User: The target is a DUF4426 domain-containing protein from Xanthomonadaceae. Its site mixes greasy side chains with charged groups and exposed backbone, so a binder must cover the former without stranding the latter.

The target sequence is MKTLSLALLLALSLTACGQEAPRPATPLGQNAPSQAARATLGDMQLEARLVRSSDLSEAITRQYGVNRDADNWLLLLSPRSAAGDAIPVEGLHLQARAASLAESMKPLTLRRIDSAGFSDWIAEIQASAPTTLQLEIDARRDTASAQLRFSRDLPKR

The starting design, a 77-residue minibinder, is NRELADKIVKELARKYGDIKSEEAILQVLEKFLGPEQGEEALEFIEKYLEKNYTEEDKSNFFRLVLVFGLAEFLESQ

The two are predicted to dock like this:
């Protein structure tokens, strides 16, 4: 089979150590909106998160012109170095799309925001929870490109 | 004072990347403000952020809320 089958027999043993059993009735689809999704574009790490806009303070939503409706969600895209530092963003081109369930992906309007030497991009998404949101971000810079595709389960308030 | 707060937070982010600890924040605050004001600023900021911002603000916009808190401290001096 695989040459590594050996080492892995060990791994299997470890997984069978009898740790606390998972709760069988626990809901599945634990793709929390705030869980970061990551992709690499050269020396850049692109990180994506979702946050319910009404969970942000009025000070923050006013600062960036974000709608506070209960069905409004904010996509936050953060390019960083591998160490988490600010990284030059000249020439970075980002496109984002989203869809609920089996709908066709629709483009999002990304806006750049700058703070304390960091650049981030935001987009607003209307989605009535509970639902599952599919996201697709394309990043290009010079001749390099990367795609970040993921889904998030948006919980009811 | 907003300009100074931006500068301090920019230096903090530059030196430590992802801002991880009160100790890192305090070191930078002490560098720019001196040891006494650095400690006072940290205490003020902690109280100010707890009172005025949500956990989601802090999780997603920490650098910005830190700038706001520090700027508020500087205005109070």
């Amino acid at each position: 089979m695989k040459t590594l089958s050996l080492a892995l027999l060990l791994a299997l043993s470890l997984t069978a150590c009898g740790q606390e059993a998972p709760r069988p009735a626990t809901p599945l689809g634990q793709n929390a909106p705030s869980q970061a999704a990551r992709a690499t574009l050269g020396d850049m790490q692109l990180e994506a998160r979702l946050v319910r806009s009404s969970d942000l303070s009025e000070a923050i939503t006013r600062q960036y012109g974000v709608n506070r409706d209960a069905d409004n969600w904010l996509l936050l895209l953060s390019p960083r170095s591998a160490a988490g530092d600010a990284i030059p963003v000249e020439g970075l081109h980002l496109q984002a799309r989203a869809a609920s369930l089996a709908e066709s992906m629709k483009p999002l309007t990304l806006r750049r925001i700058d703070s304390a030497g960091f650049s981030d991009w935001i987009a607003e998404i209307q989605a009535s929870a509970p639902t599952t949101l599919q996201l697709e971000i394309d990043a290009r810079r010079d001749t390099a490109s990367a795609q970040l595709r993921f889904s998030r389960d948006l919980p009811k308030r | 004072n907003r300009e100074l707060a931006d500068k301090i937070v920019k230096e903090l982010a530059r030196k430590y990347g992802d801002i991880k600890s009160e100790e890192a924040i305090l070191q930078v605050l002490e560098k720019f403000l001196g040891p006494e004001q650095g400690e006072e600023a940290l205490e003020f900021i902690e109280k100010y952020l707890e009172k005025n911002y949500t956990e989601e603000d802090k999780s997603n916009f920490f650098r910005l809320v830190l700038v706001f808190g520090l700027a508020e401290f500087l205005e109070s001096q």

How should I read the comparisons?

Model: All structures and shifts in binding here are computed, not measured. Each trial alters the best design so far and is judged against it. The residues being changed are always the binder's.

User: Ala13, in the first helix, rests on the target's Phe118. Does tyrosine in its place cost us any binding?

Model: No, predicted binding holds about level. Tyrosine meets the same Phe118, and although a few contacts appear elsewhere, the larger ring seems to add little. Alanine stays.

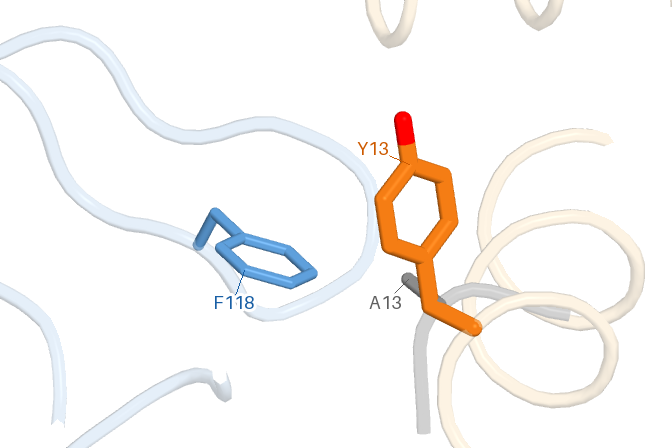
Tyrosine in place of Ala13 beside the target's Phe118, with the old side chain gray, the new one orange and target residues blue. Only one of the repeated predictions is pictured each time, with dashes for its possible hydrogen bonds; a bond that most other predictions lack is treated as absent in the text.

User: Phe61, in the fourth helix, nestles against the target's Leu56, Ile60, Tyr64 and Leu74. Assess whether methionine there is likely to gain or lose affinity.

Model: It is likely to lose a great deal. Methionine still reaches the target's Ile60 and Tyr64 but misses both leucines. A slim, flexible chain probably fills this hydrophobic patch less well than a broad ring, so Phe61 remains.

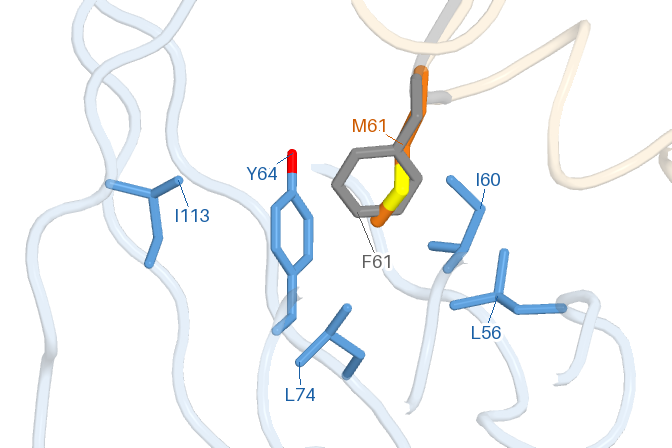
Methionine in place of Phe61, with the target's Leu56, Ile60, Tyr64, Leu74 and Ile113.

User: Asp57, in the same helix, lies against the target's Leu56, Ser57 and Ile60, hydrogen bonding to that serine's backbone and side chain. Phe68 grazes the target's Gln63. Is isoleucine in place of Asp57, with tryptophan in place of Phe68, worth pursuing?

Model: No, it is predicted to bind far worse, with no reliable placement on the target. Isoleucine's side chain cannot hydrogen bond, which may explain this, but the tryptophan could share the blame. Both are dropped.

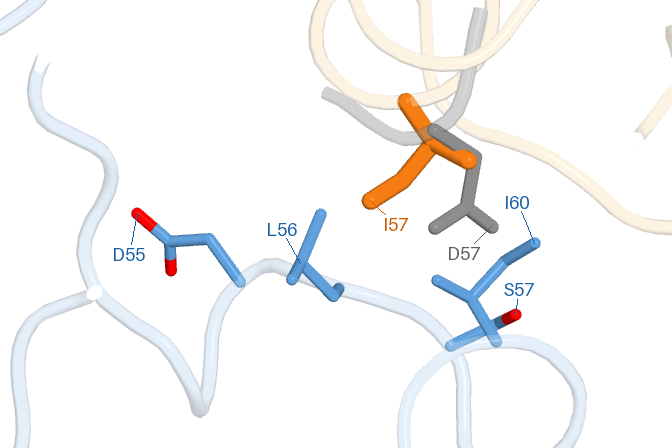
Isoleucine in place of Asp57, overlaid on the earlier pose, with the target's Asp55, Leu56, Ser57 and Ile60.

User: Asn52, in the third helix, brushes the target's Ser57. Glu56, in the fourth, touches the target's Val51 and the like-charged Asp55. Would serine in place of Asn52 and methionine in place of Glu56 help or hurt?

Model: They hurt badly in the prediction and are discarded. The binder shifts, yet both new residues keep the old neighbors, and the charge repulsion is gone. The contacts don't explain the loss.

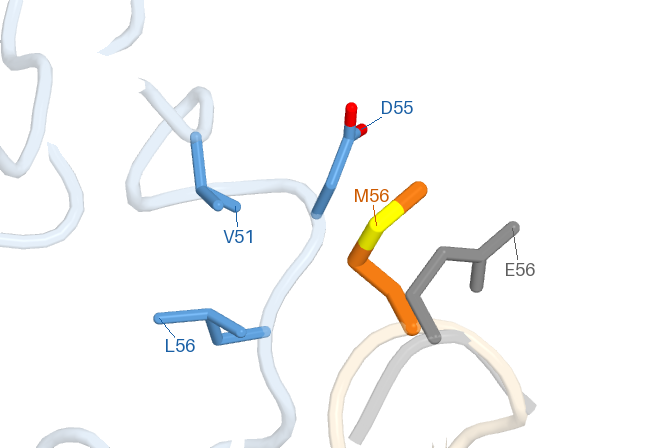
Methionine in place of Glu56, with the old binder overlaid on the new pose, near the target's Val51, Asp55 and Leu56.

User: Can asparagine in place of Asp57, the hydrogen-bond partner of the target's Ser57, out-bind the best design so far?

Model: No, it is predicted to fall far short, and its position on the target becomes uncertain. Asparagine has nearly the same shape but swaps a charged carboxylate for a neutral amide. That suggests the serine needs a strong hydrogen-bond acceptor.

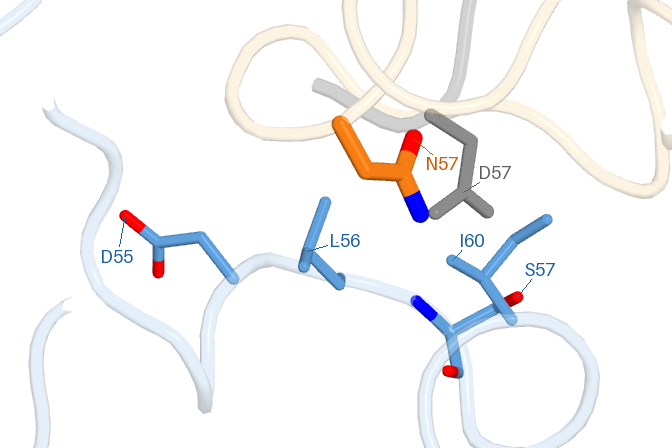
Asparagine in place of Asp57, overlaid on the earlier pose, with the target's Asp55, Leu56, Ser57 and Ile60.

User: Does alanine in place of that same Asp57 cost us any binding?

Model: Yes, much of the predicted binding is lost, and no convincing complex emerges. Alanine suits a helix and is unlikely to clash, so the missing carboxylate is the probable cause. Aspartate stays.

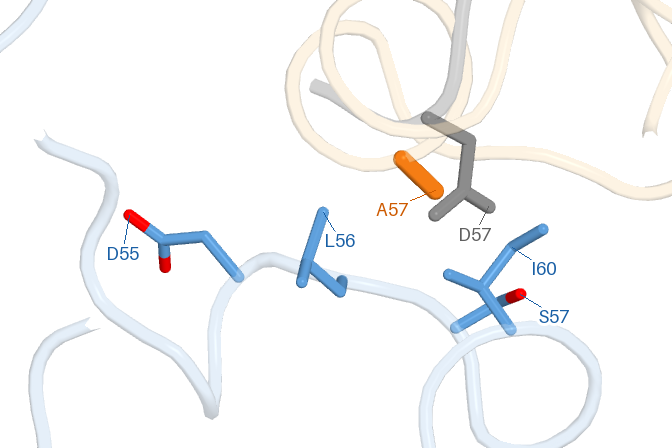
Alanine in place of Asp57, overlaid on the earlier pose, with the target's Asp55, Leu56, Ser57 and Ile60.

User: Assess alanine in place of Asp57 together with leucine in place of Phe61, whose ring covers the target's hydrophobic patch.

Model: The pair is likely to lose affinity heavily, again without a dependable pose, and is set aside. Alanine alone does comparable damage, so this says little about leucine.

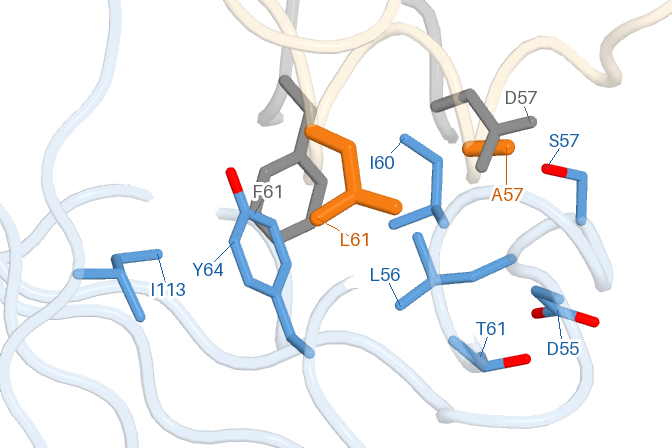
Leucine in place of Phe61 and alanine in place of Asp57, overlaid on the earlier pose, near the target's Leu56, Ser57, Ile60 and Tyr64.

User: Val9 touches the target's Ala116. Thr54, in a loop, hydrogen bonds to the target's Asp55 backbone, and Arg63 sits by the target's Phe118 and like-charged Arg80. Is it worth pursuing phenylalanine in place of Val9, isoleucine in place of Thr54, glutamate in place of the hydrogen-bonding Asp57 and leucine in place of Arg63?

Model: No, modelled binding is far worse and the pose is unresolved. Glutamate keeps the charge but may overreach, and isoleucine lacks threonine's hydroxyl. With four changes at once, none can be singled out, and none is kept.

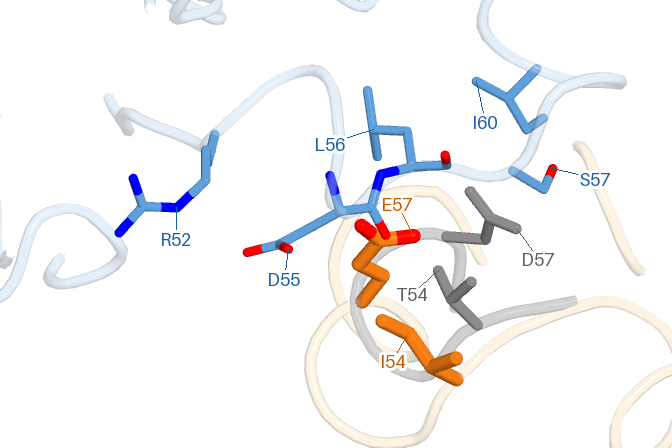
Glutamate in place of Asp57 and isoleucine in place of Thr54, overlaid on the earlier pose, near the target's Asp55, Leu56, Ser57 and Ile60.

User: Asn60, in the fourth helix, touches only the target's Val51. Would phenylalanine in its place help or hurt?

Model: It is predicted to help, and this becomes the best design so far. The ring spreads across the target's Ser34, Arg49, Leu50, Val51 and Leu76. The binder shifts, and its Ser59 gains a hydrogen bond to the target's Arg49. Phenylalanine probably buries largely nonpolar strand surface that the small amide leaves uncovered.

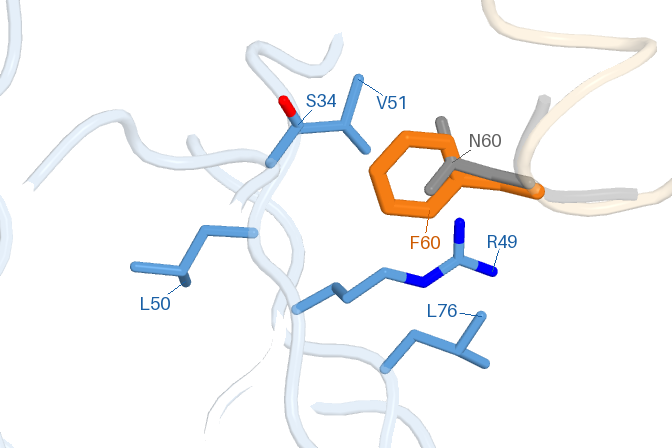
Phenylalanine in place of Asn60, with the target's Ser34, Arg49, Leu50, Val51 and Leu76.

User: With Phe60 carried forward, Glu56 still lies by the target's Val51 and Asp55. Can isoleucine in its place out-bind that design?

Model: No, its predicted binding falls short, so glutamate stays. Isoleucine touches only the target's Asp55, and the binder's Thr54 loses its hydrogen bond to that residue's backbone. Branching may disturb this end of the helix, though methionine's earlier showing hints that simply removing the charge is no benefit.

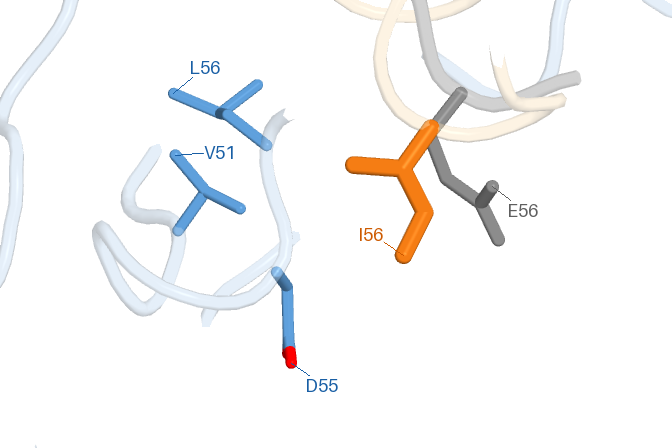
Isoleucine in place of Glu56, with the old binder overlaid on the new pose, near the target's Val51, Asp55 and Leu56.

User: Tyr16 skims the target's Asp85, and Phe61 covers the hydrophobic patch. Arg63 now forms a salt bridge with the target's Asp120, while Leu64 meets the target's Ile60, Gln63 and Tyr64. Do phenylalanine in place of Tyr16 and Leu64, and lysine in place of Phe61 and Arg63, cost us any binding?

Model: Yes, the predicted loss is large, no trustworthy pose remains, and all four are dropped. Burying lysine's charge in the hydrophobic patch is a plausible cause, but it is not tested alone.

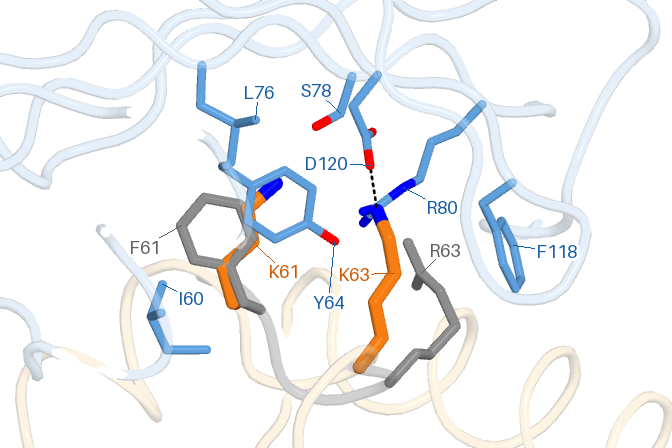
Lysine in place of Phe61 and Arg63, near the target's Ile60, Tyr64, Arg80, Phe118 and Asp120.

User: Leu64 has those same three neighbors, and Phe68 now leans on the target's Gln63. Assess alanine in place of Leu64 with asparagine in place of Phe68.

Model: The pair is likely to gain affinity, and both changes are carried forward. Alanine makes only glancing contact, while asparagine hydrogen bonds to the target's Gln63. The binder's Phe61 also reaches the target's Ile113, though the salt bridge to Asp120 is lost. An amide may suit the glutamine better than a ring does, but the credit can't be divided.

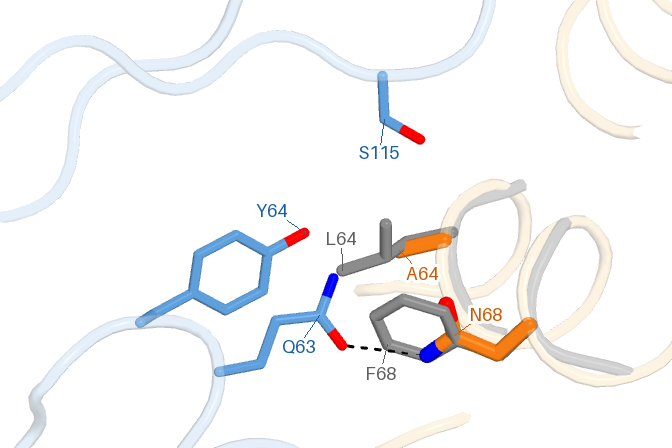
Alanine in place of Leu64 and asparagine in place of Phe68, with the old binder overlaid on the new pose, near the target's Gln63, Tyr64 and Ser115.

User: Lys10, in the first helix, lies along the target's Ala116 and Gly117. Is alanine in its place worth pursuing?

Model: Not for binding, which is predicted to be about unchanged. Alanine keeps the contact with the target's Ala116 and gives up Gly117, suggesting that lysine's length and charge matter little here. Lys10 is retained.

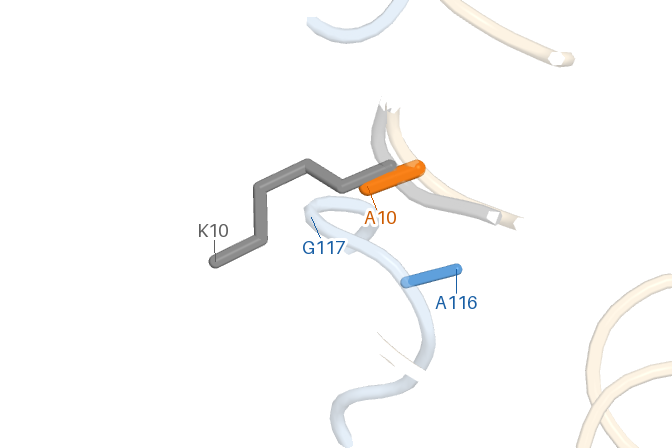
Alanine in place of Lys10, with the target's Ala116 and Gly117.

User: Asp57 still holds the target's Ser57. Would tyrosine in its place help or hurt?

Model: It is expected to hurt severely, leaving no credible docking position. A hydroxyl at the end of a bulky ring presumably cannot stand in for a compact carboxylate, so aspartate remains.

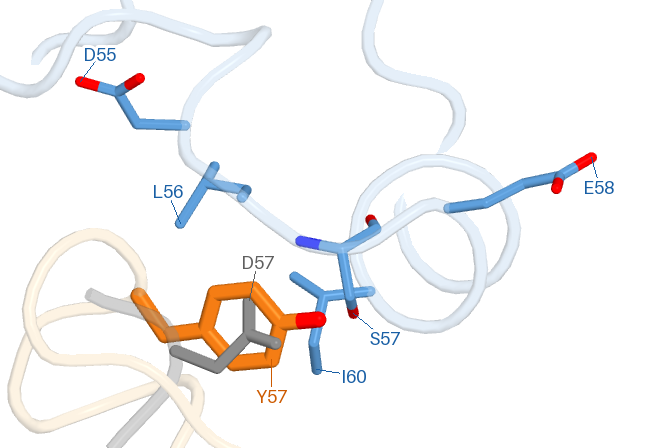
Tyrosine in place of Asp57, overlaid on the earlier pose, with the target's Asp55, Leu56, Ser57, Glu58 and Ile60.

User: Ala64 grazes the target's Gln63, Tyr64 and Ser115, and Val67 grazes the target's Ser115 and Ala116. Can isoleucine in place of both out-bind the best design so far?

Model: No, the prediction is a tie, and neither is adopted. Ile64 settles against the target's Tyr64 and Ser115, Ile67 remains peripheral, and the salt bridge to the target's Asp120 returns. Position 64 apparently tolerates more bulk without rewarding it.

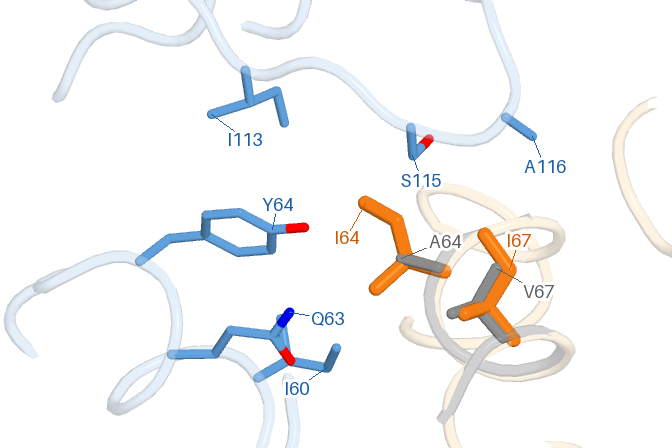
Isoleucine in place of Ala64 and Val67, near the target's Gln63, Tyr64, Ser115 and Ala116.

User: Leu4, Lys58 and Gly69 make no lasting target contact, and Val67 only a light one. Do tyrosine in place of Leu4, leucine in place of Lys58, isoleucine in place of Val67 and alanine in place of Gly69 cost us any binding?

Model: No, predicted binding improves, and all four are kept. Only Ile67 touches the target, still lightly. The binder's Arg63 regains its salt bridge, but it also does so in the preceding tie, and two first-helix contacts disappear. Alanine may steady the helix better than glycine, but the contacts don't account for the gain.

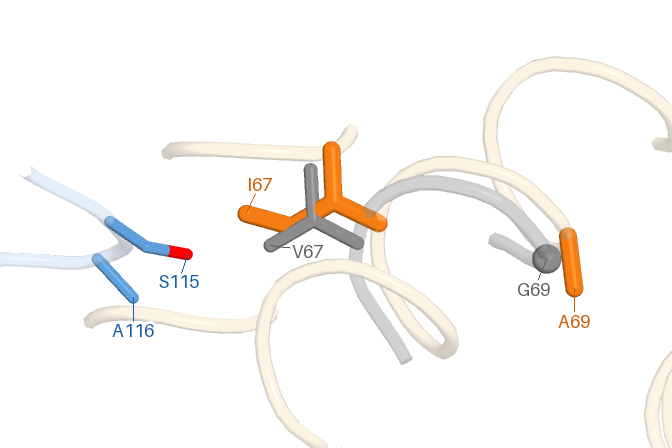
Isoleucine in place of Val67 and alanine in place of Gly69, with the target's Ser115 and Ala116.

User: Which design is best overall, and what does this target want?

Model: The best carries Tyr4, Leu58, Phe60, Ala64, Ile67, Asn68 and Ala69. It is predicted to bind far better than the start, with a confidently modelled interface.

Its sequence is NREYADKIVKELARKYGDIKSEEAILQVLEKFLGPEQGEEALEFIEKYLEKNYTEEDLSFFFRAVLINALAEFLESQ

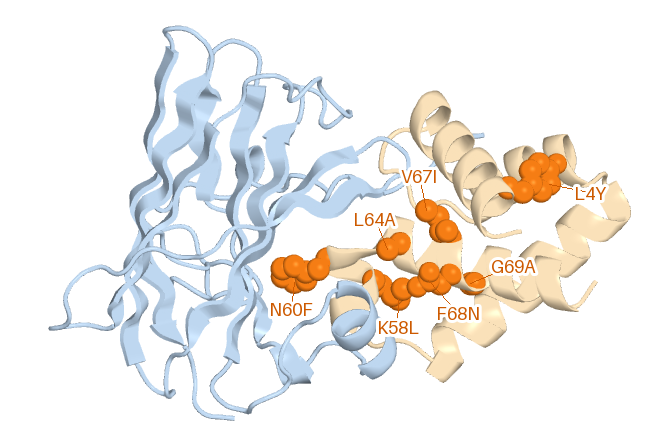
The final complex, with the target pale blue, the binder pale orange and side chains that differ from the start as orange spheres.

The predictions favor an interface carried by the binder's fourth helix. They call for aspartate at 57 to hydrogen bond with the target's Ser57, phenylalanine at 60 to cover the strand surface around the target's Val51 and Leu76, and phenylalanine at 61 to fill the neighboring hydrophobic patch.

Around that core, the best design keeps Thr54 against the target's Asp55 backbone, Arg63 paired with the target's Asp120 and Asn68 bonded to the target's Gln63, though none is tested alone. Binder positions 10, 13 and 64 appear more forgiving.

The predictions argue against replacing the binder's Asp57, even with asparagine, against giving up the ring at 61, and against making Glu56 hydrophobic merely because it sits near a like charge.